# Fitting a helical minibinder to the loops of acylphosphatase

This site on acylphosphatase posed a mixed chemical problem. Its loops exposed greasy side chains right beside polar backbone groups, so a binder had to cover the former while offering the latter hydrogen bonds in place of water.

Target sequence: MIRRRVVVSGDVQGVFFRDTCRRTAEKHGVAGWVRNLPDGAVEAVFEGEPERVQQLVDWAGEGPPMATVNTVSVHEEEPEGTRGFEIRPSPGGF

Starting minibinder, 83 residues: SLRERFLPVMREAREAIKNYDQEQLRRLDELARAAGRLSYEEIFESLQGIFHLAALGASPEQIEELKRIHRKAKAVLREARRQ

The predicted pose of the binder on its target:
Amino acid sequence: MIRRRVVVSGDVQGVFFRDTCRRTAEKHGVAGWVRNLPDGAVEAVFEGEPERVQQLVDWAGEGPPMATVNTVSVHEEEPEGTRGFEIRPSPGGF
Amino acid sequence: SLRERFLPVMREAREAIKNYDQEQLRRLDELARAAGRLSYEEIFESLQGIFHLAALGASPEQIEELKRIHRKAKAVLREARRQ
């Protein structure tokens, strides 16, 4: 089990990135979450088997068809026992 | 009106998809007919869905054209939000 946090920059909001990310994570049996950031990036956390988590990181570098991905930053984290995959609210609420 | 500013974007989208995606063309025509009753946010969200599904069956060149049109739609939404 590994856990990775990714931040994806580019034209990545308003292109179904989060929905497609969730579906892809569910397909590969990867847990975690995804959310939009206020600066226009997408942030995700992937937790699961190393090969499956890498498939999600690779996918995030491409994104859905309408996305233009400029950068992907990847940070390792300690696994938290996350189950399922969800879309989270953007931070910076009121 | 700002809703009318979406009409040129929808016409470009119609021209871009008419020869390869009749389902999304139909949705786009329905959206254009309904646009006067929708908020600019609702129009943009519908365009997002249409572009996403059209892009799944599109060539790389068609995807780049959809992306260009999508950027125009985003610009219209940004202008609407400044008001």
């Amino acid at each position: 089990m590994i856990r990775r946090r990714v931040v994806v920059s580019g034209d990545v909001q308003g292109v179904f990135f989060r929905d497609t990310c969730r579906r892809t994570a569910e397909k590969h049996g990867v847990a975690g979450w995804v959310r939009n950031l206020p600066d226009g990036a997408v942030e995700a956390v992937f937790e699961g088997e190393p090969e499956r988590v890498q498939q999600l990181v690779d996918w995030a570098g491409e994104g859905p068809p309408m996305a233009t991905v400029n950068t992907v930053s990847v940070h390792e984290e300690e696994p938290e026992g996350t189950r399922g995959f969800e879309i989270r609210p953007s931070p910076g609420g009121f | 009106s700002l809703r009318e500013r979406f009409l040129p974007v929808m016409r470009e989208a119609r021209e871009a998809i008419k020869n390869y995606d009749q389902e999304q063309l139909r949705r786009l025509d329905e959206l254009a007919r309904a646009a006067g009753r929708l908020s600019y946010e609702e129009i943009f969200e519908s365009l997002q869905g249409i572009f996403h599904l059209a892009a799944l069956g599109a060539s790389p060149e068609q995807i780049e054209e959809l992306k260009r049109i999508h950027r125009k739609a985003k610009a219209v939404l940004r202008e609407a939000r400044r008001q």

The structures and all effects on binding came from computational prediction, and none was measured.

The starting binder met the target with two helices. From helix 3, Q48 hydrogen-bonded to the backbone of target G14, Q48 and H52 lay against target F16, and F51 and A55 touched target M66, with A55 also reaching target P65. From helix 4, I63 met target P65, while L66, K67 and H70 gathered around target M66. Binder K67, H70 and K74 also made polar contacts. Each design below was made from the best design so far, and every change was in the binder.

## Q48Y and H70Y

With Q48Y and H70Y together, predicted affinity was far lower than at the start. Both original residues had hydrogen-bonded to the backbone of target G14, and the variant could not be placed reliably on the target. Two tyrosines may have been too bulky so near the main chain, though their separate effects were unknown.

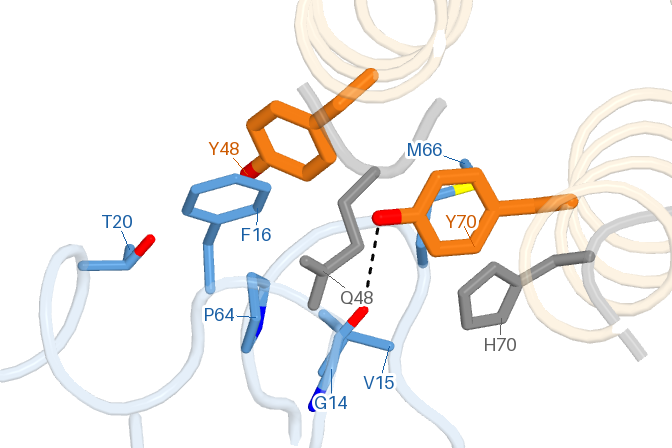
H70Y and Q48Y near target G14, V15, F16 and M66, with old side chains in gray, new ones in orange and target residues in blue. The close-ups each come from a single predicted structure, whose polar contacts are dashed; some don't hold up in repeat predictions, and the text doesn't count them.

## Q48N and F51I

The design carrying Q48N and F51I scored far below the start, and its docking was uncertain. Asparagine kept the amide that had reached target G14 but on a shorter arm, and isoleucine removed the ring resting on target M66. Either loss of reach could have mattered.

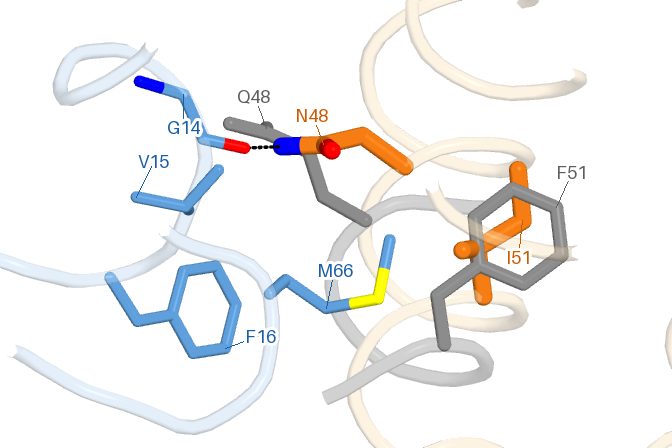
Q48N and F51I beside target G14, V15, F16 and M66.

## H52M and A55S

The predicted effect of H52M with A55S was strongly negative. A flexible chain replaced the ring against target F16, and a hydroxyl appeared where a methyl had met target P65 and M66. Both were plausible liabilities, but no trustworthy complex emerged to distinguish them.

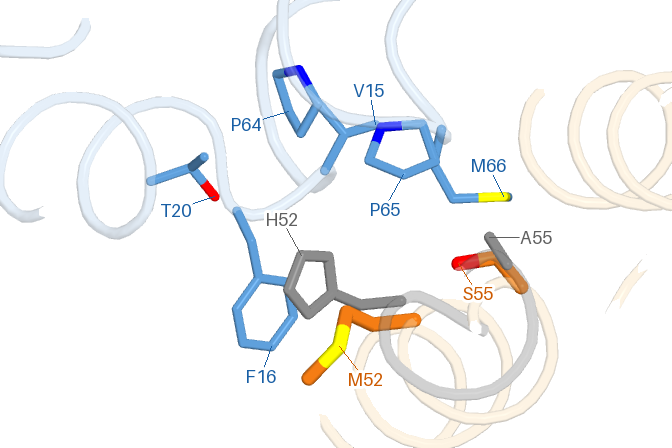
H52M and A55S with target F16, P65, M66 and their neighbours.

## H52Q

H52Q alone was expected to give a much weaker binder than the start, with no well-defined binding mode. Glutamine can mimic some of histidine's hydrogen bonding but lacks its aromatic face, which suggested that the ring itself mattered against target F16.

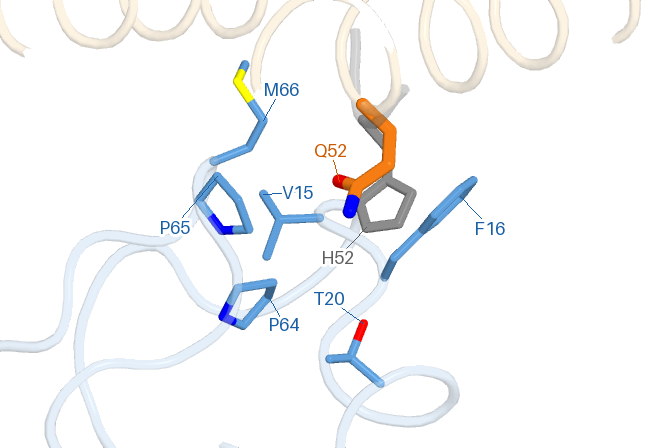
H52Q among target V15, F16, T20, P64, P65 and M66.

## K67M

K67M scored far below the starting design. The lysine had laid its aliphatic stem on target M66 and hydrogen-bonded to target T68 and the backbone of target A67. Methionine offered a similar stem without the ammonium tip, so the lost bonds were a likely cause, although the variant's placement was too doubtful to confirm this.

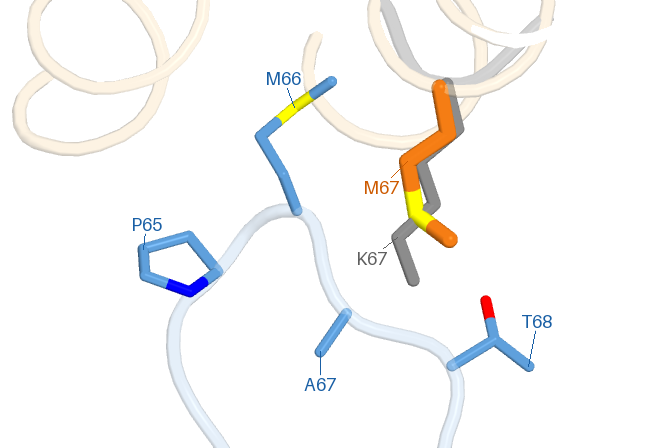
K67M laid onto the earlier design's pose, beside target P65, M66, A67 and T68.

## Q48V and A55E

Combining Q48V with A55E left predicted affinity far lower than the start's, and no convincing complex formed. Valine could not make glutamine's hydrogen bond to target G14, while glutamate brought bulk and charge to a position facing target P65 and M66. This pair alone could not apportion the damage.

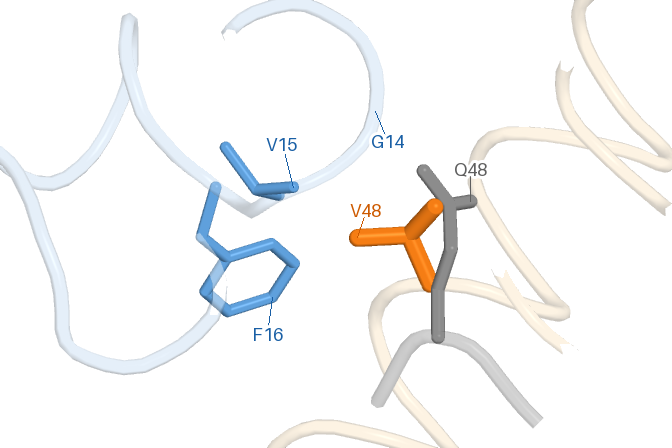
Q48V next to target G14, V15 and F16.

## A55M

A55M had a large negative predicted effect. Methionine would seem chemically suited to target P65 and M66, which the alanine had touched, yet the binder no longer found a dependable orientation. There was probably little room for more than a methyl group.

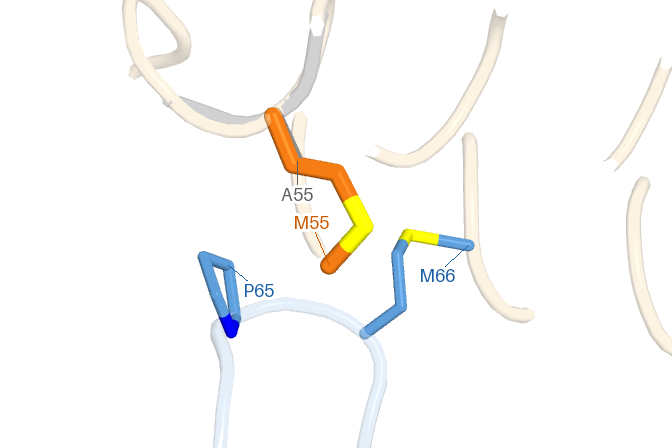
A55M superimposed on the earlier design's pose, with target P65 and M66.

## H70N

H70N scored above the start and became the best design so far. Asparagine kept both of histidine's contacts, the hydrogen bond to the backbone of target G14 and the packing against target M66. Binder F44 and K74 now also touched target G14, so the smaller side chain may have let the binder settle closer while still satisfying the backbone.

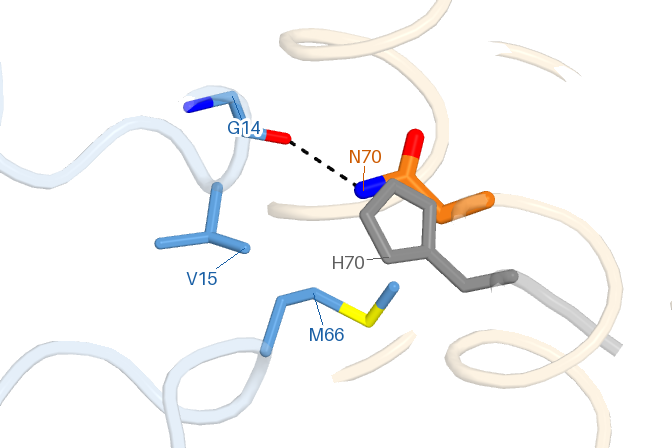
H70N with target G14, V15 and M66.

## A55I

Adding A55I to the H70N design made predicted affinity much lower. Isoleucine still touched target P65 and M66, but binder L56 lost its contact with P65, while binder Q48 gained packing against target F16. The branched side chain seemed to have nudged helix 3 out of position, consistent with a tight space.

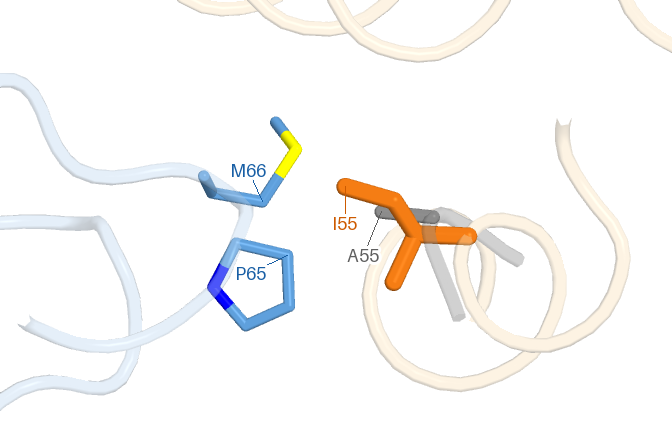
A55I against target P65 and M66.

## Y20I

The predicted effect of Y20I on the H70N design was positive, and the change was kept. Neither residue at this helix 1 position made a lasting contact with the target, but binder F44, K74 and L77 all gained contacts with target F94. Altered packing within the binder was one possible explanation, which the contacts could not establish.

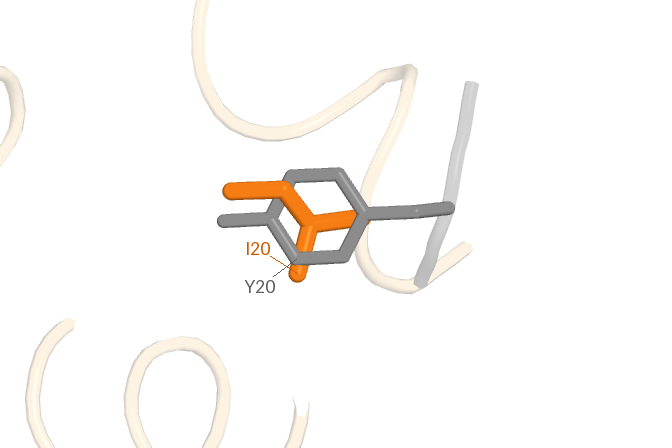
Y20I, with no target residue near enough to be drawn.

## F44L and G49K

With F44L and G49K added, the design was expected to be a stronger binder than the best so far, and both changes were carried forward. In helix 3, K49 lay against target F16, which glycine had only grazed, and binder Q48 gained a hydrogen bond to that residue's backbone. Meanwhile, binder positions 44 and 74 let go of target G14 and F94, and binder L77 also left F94. Better engagement of target F16, perhaps through lysine's methylenes, may have outweighed those losses, but neither change was tested alone.

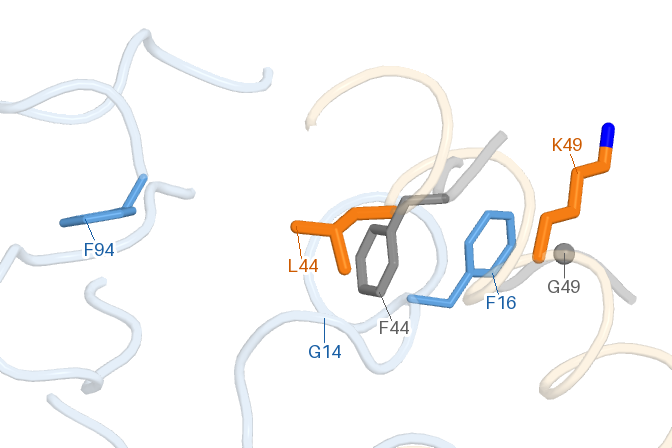
F44L and G49K with target G14, F16 and F94.

## E45Q and I63F

E45Q with I63F scored far below the best design so far. Binder E45 had only brushed target R18, and glutamine made no persistent contact. F63 still met target P65, but binder A55 lost that proline and binder K67 lost its bond to the backbone of target A67. The larger ring may have pried this loop away, although the loss of charge could also have contributed.

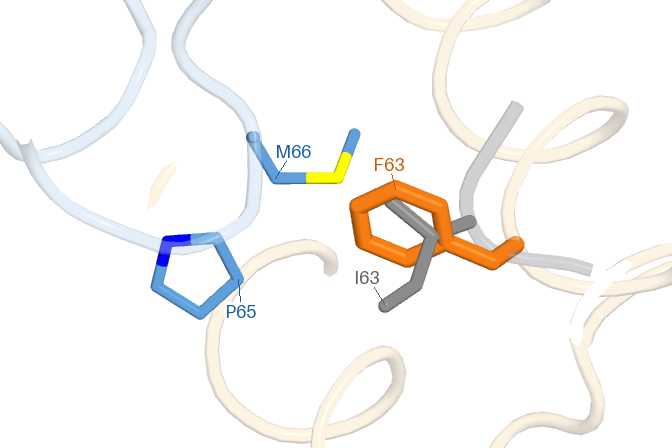
I63F beside target P65 and M66.

## L56Y and K67F

For L56Y with K67F, predicted affinity was far lower than for the best design so far, and the interface could not be modelled with confidence. Tyrosine enlarged a residue that had rested on target P65, while phenylalanine could not supply lysine's hydrogen bonds to target A67 and T68. The result echoed K67M without isolating either change.

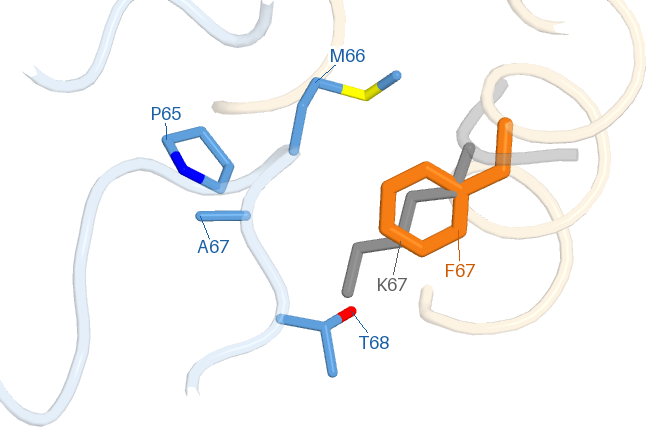
K67F near target P65, M66, A67 and T68.

## L66F and K67A

Together, L66F and K67A had a strongly negative predicted effect. Both new residues still touched target M66, but the lysine's bonds to target A67 and T68 were gone, and binder A55 lost contact with M66. Missing polar anchors, crowding by the new ring, or both could have been responsible.

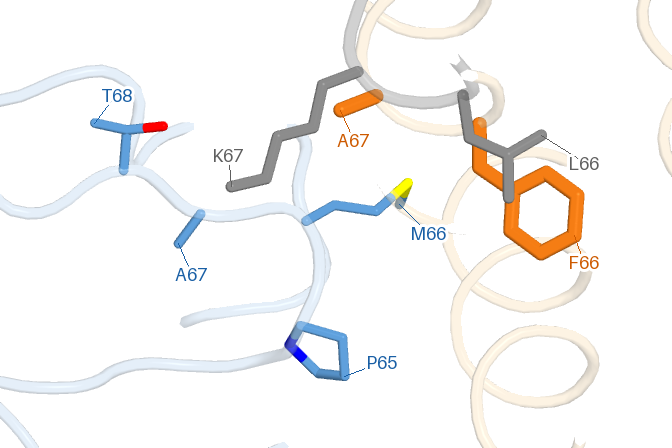
K67A and L66F with target P65, M66, A67 and T68.

## N19G and K49G

The design with N19G and K49G scored below the best so far. Returning position 49 to glycine left only a glancing contact with target F16, which supported a role for the lysine. Binder position 19 had no regular target contact before or after, but glycine there might have loosened helix 1.

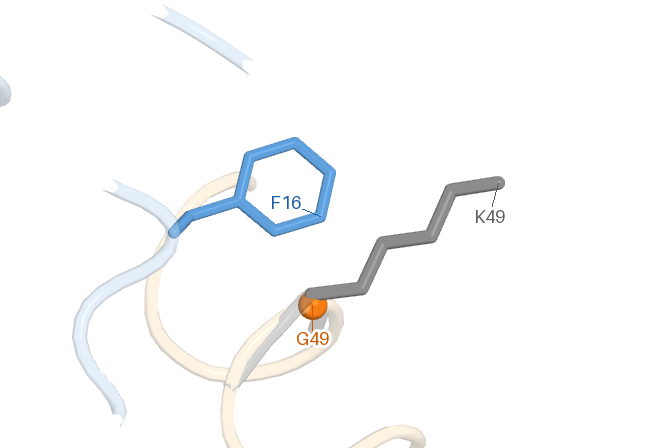
K49G beside target F16.

## Q48V

Q48V on its own left predicted affinity about unchanged, and it was not kept. By this stage the glutamine hydrogen-bonded to the backbone of target V15 and F16. Valine gave up those bonds but packed against target G14, V15 and F16, while binder L44 and L77 picked up target F94 and binder K74 regained G14. The added packing apparently made up for the polar loss.

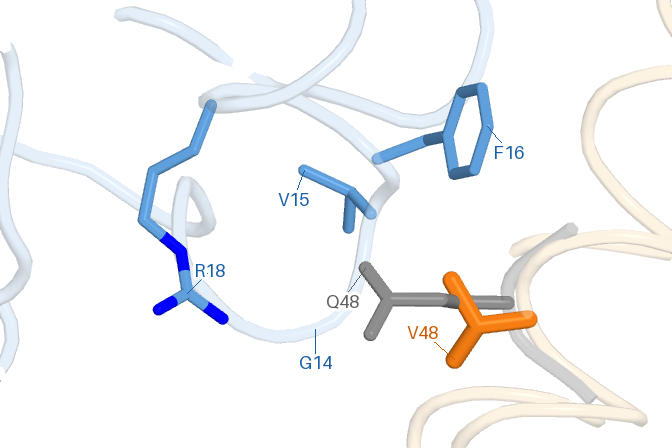
Q48V with target G14, V15, F16 and R18.

## A55E

A55E alone was expected to make a far weaker binder than the best design so far, and it yielded no credible docking. A carboxylate would be costly to bury against target P65 and M66, even if it fitted. With Q48V neutral, A55E became the likelier culprit in their earlier pairing, though the background had since changed.

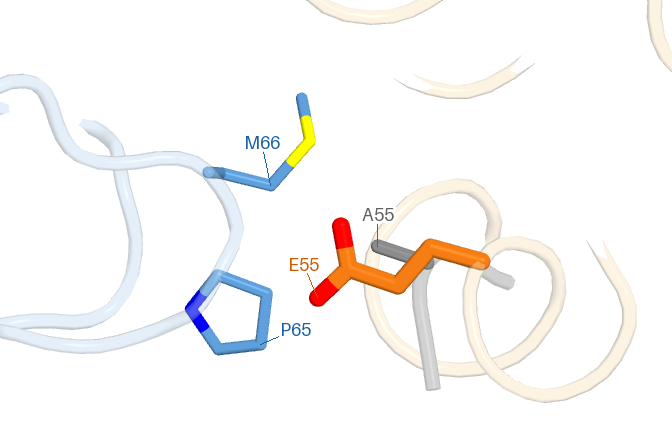
A55E facing target P65 and M66.

## Q48M and H52I

Q48M with H52I scored far below the best design so far, leaving the binding geometry unresolved. The changes removed the amide bonded to target V15 and F16 and the ring that now touched target F16 and P65. Since position 48 had tolerated valine, whereas H52Q alone had been damaging, loss of the histidine was the more likely cause.

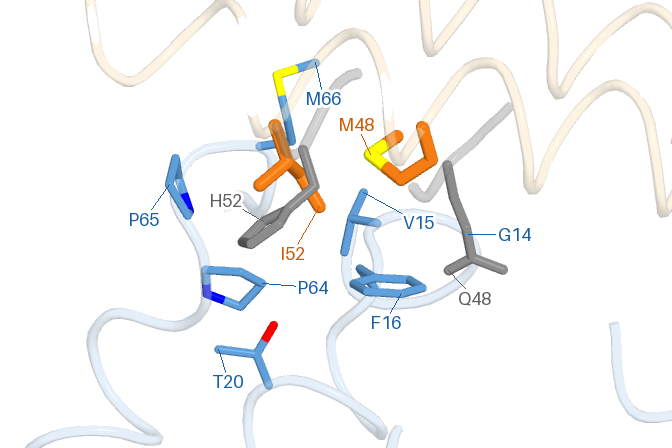
Q48M and H52I near target G14, V15, F16, P65 and M66.

## L66V

Predicted affinity was lower with L66V than for the best design so far. Valine still reached target M66, but binder A55 lost that contact, and binder H52 and I63 both lost target P65. Leucine's length may have helped seat its neighbours, and valine is also less favourable in a helix.

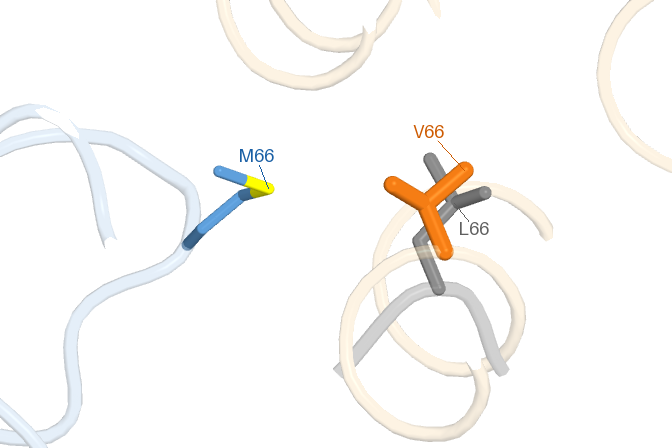
L66V against target M66.

## The design with Y20I, F44L, G49K and H70N

The best design overall carried these four changes. It scored far above the start and had a confidently predicted interface.

Final sequence: SLRERFLPVMREAREAIKNIDQEQLRRLDELARAAGRLSYEEILESLQKIFHLAALGASPEQIEELKRINRKAKAVLREARRQ

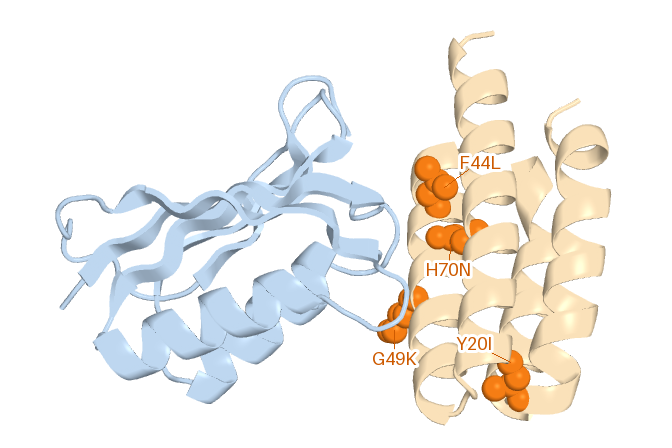
The final complex, with the target in pale blue, the binder in pale orange and side chains that differ from the start as orange spheres.

## What this target wants from a binder

The predictions favoured a close fit around target P65 and M66, supplied by binder F51, A55, L56, I63 and L66. Position 55 did best as alanine, since methionine, isoleucine and glutamate each lowered predicted affinity sharply. Leucine was preferred to valine at 66, and new aromatic rings at 56, 63 or 66 appeared only in paired changes that fared badly.

Against target F16, the favoured binder residues were histidine at 52 and, less certainly, lysine at 49. Position 48 accepted either a hydrogen-bonding glutamine or a hydrophobic valine. Away from the interface, isoleucine at 20 was preferred to tyrosine for reasons that remained unclear.

The preferred polar anchors were a compact asparagine at 70 for the backbone of target G14 and a lysine at 67 for target A67 and T68. Binder R71 and K74 formed salt bridges with target D11 in the final model, though neither was varied. Above all, the predictions argued against adding bulk or charge at binder position 55, replacing H52, or trading K67 for a nonpolar side chain.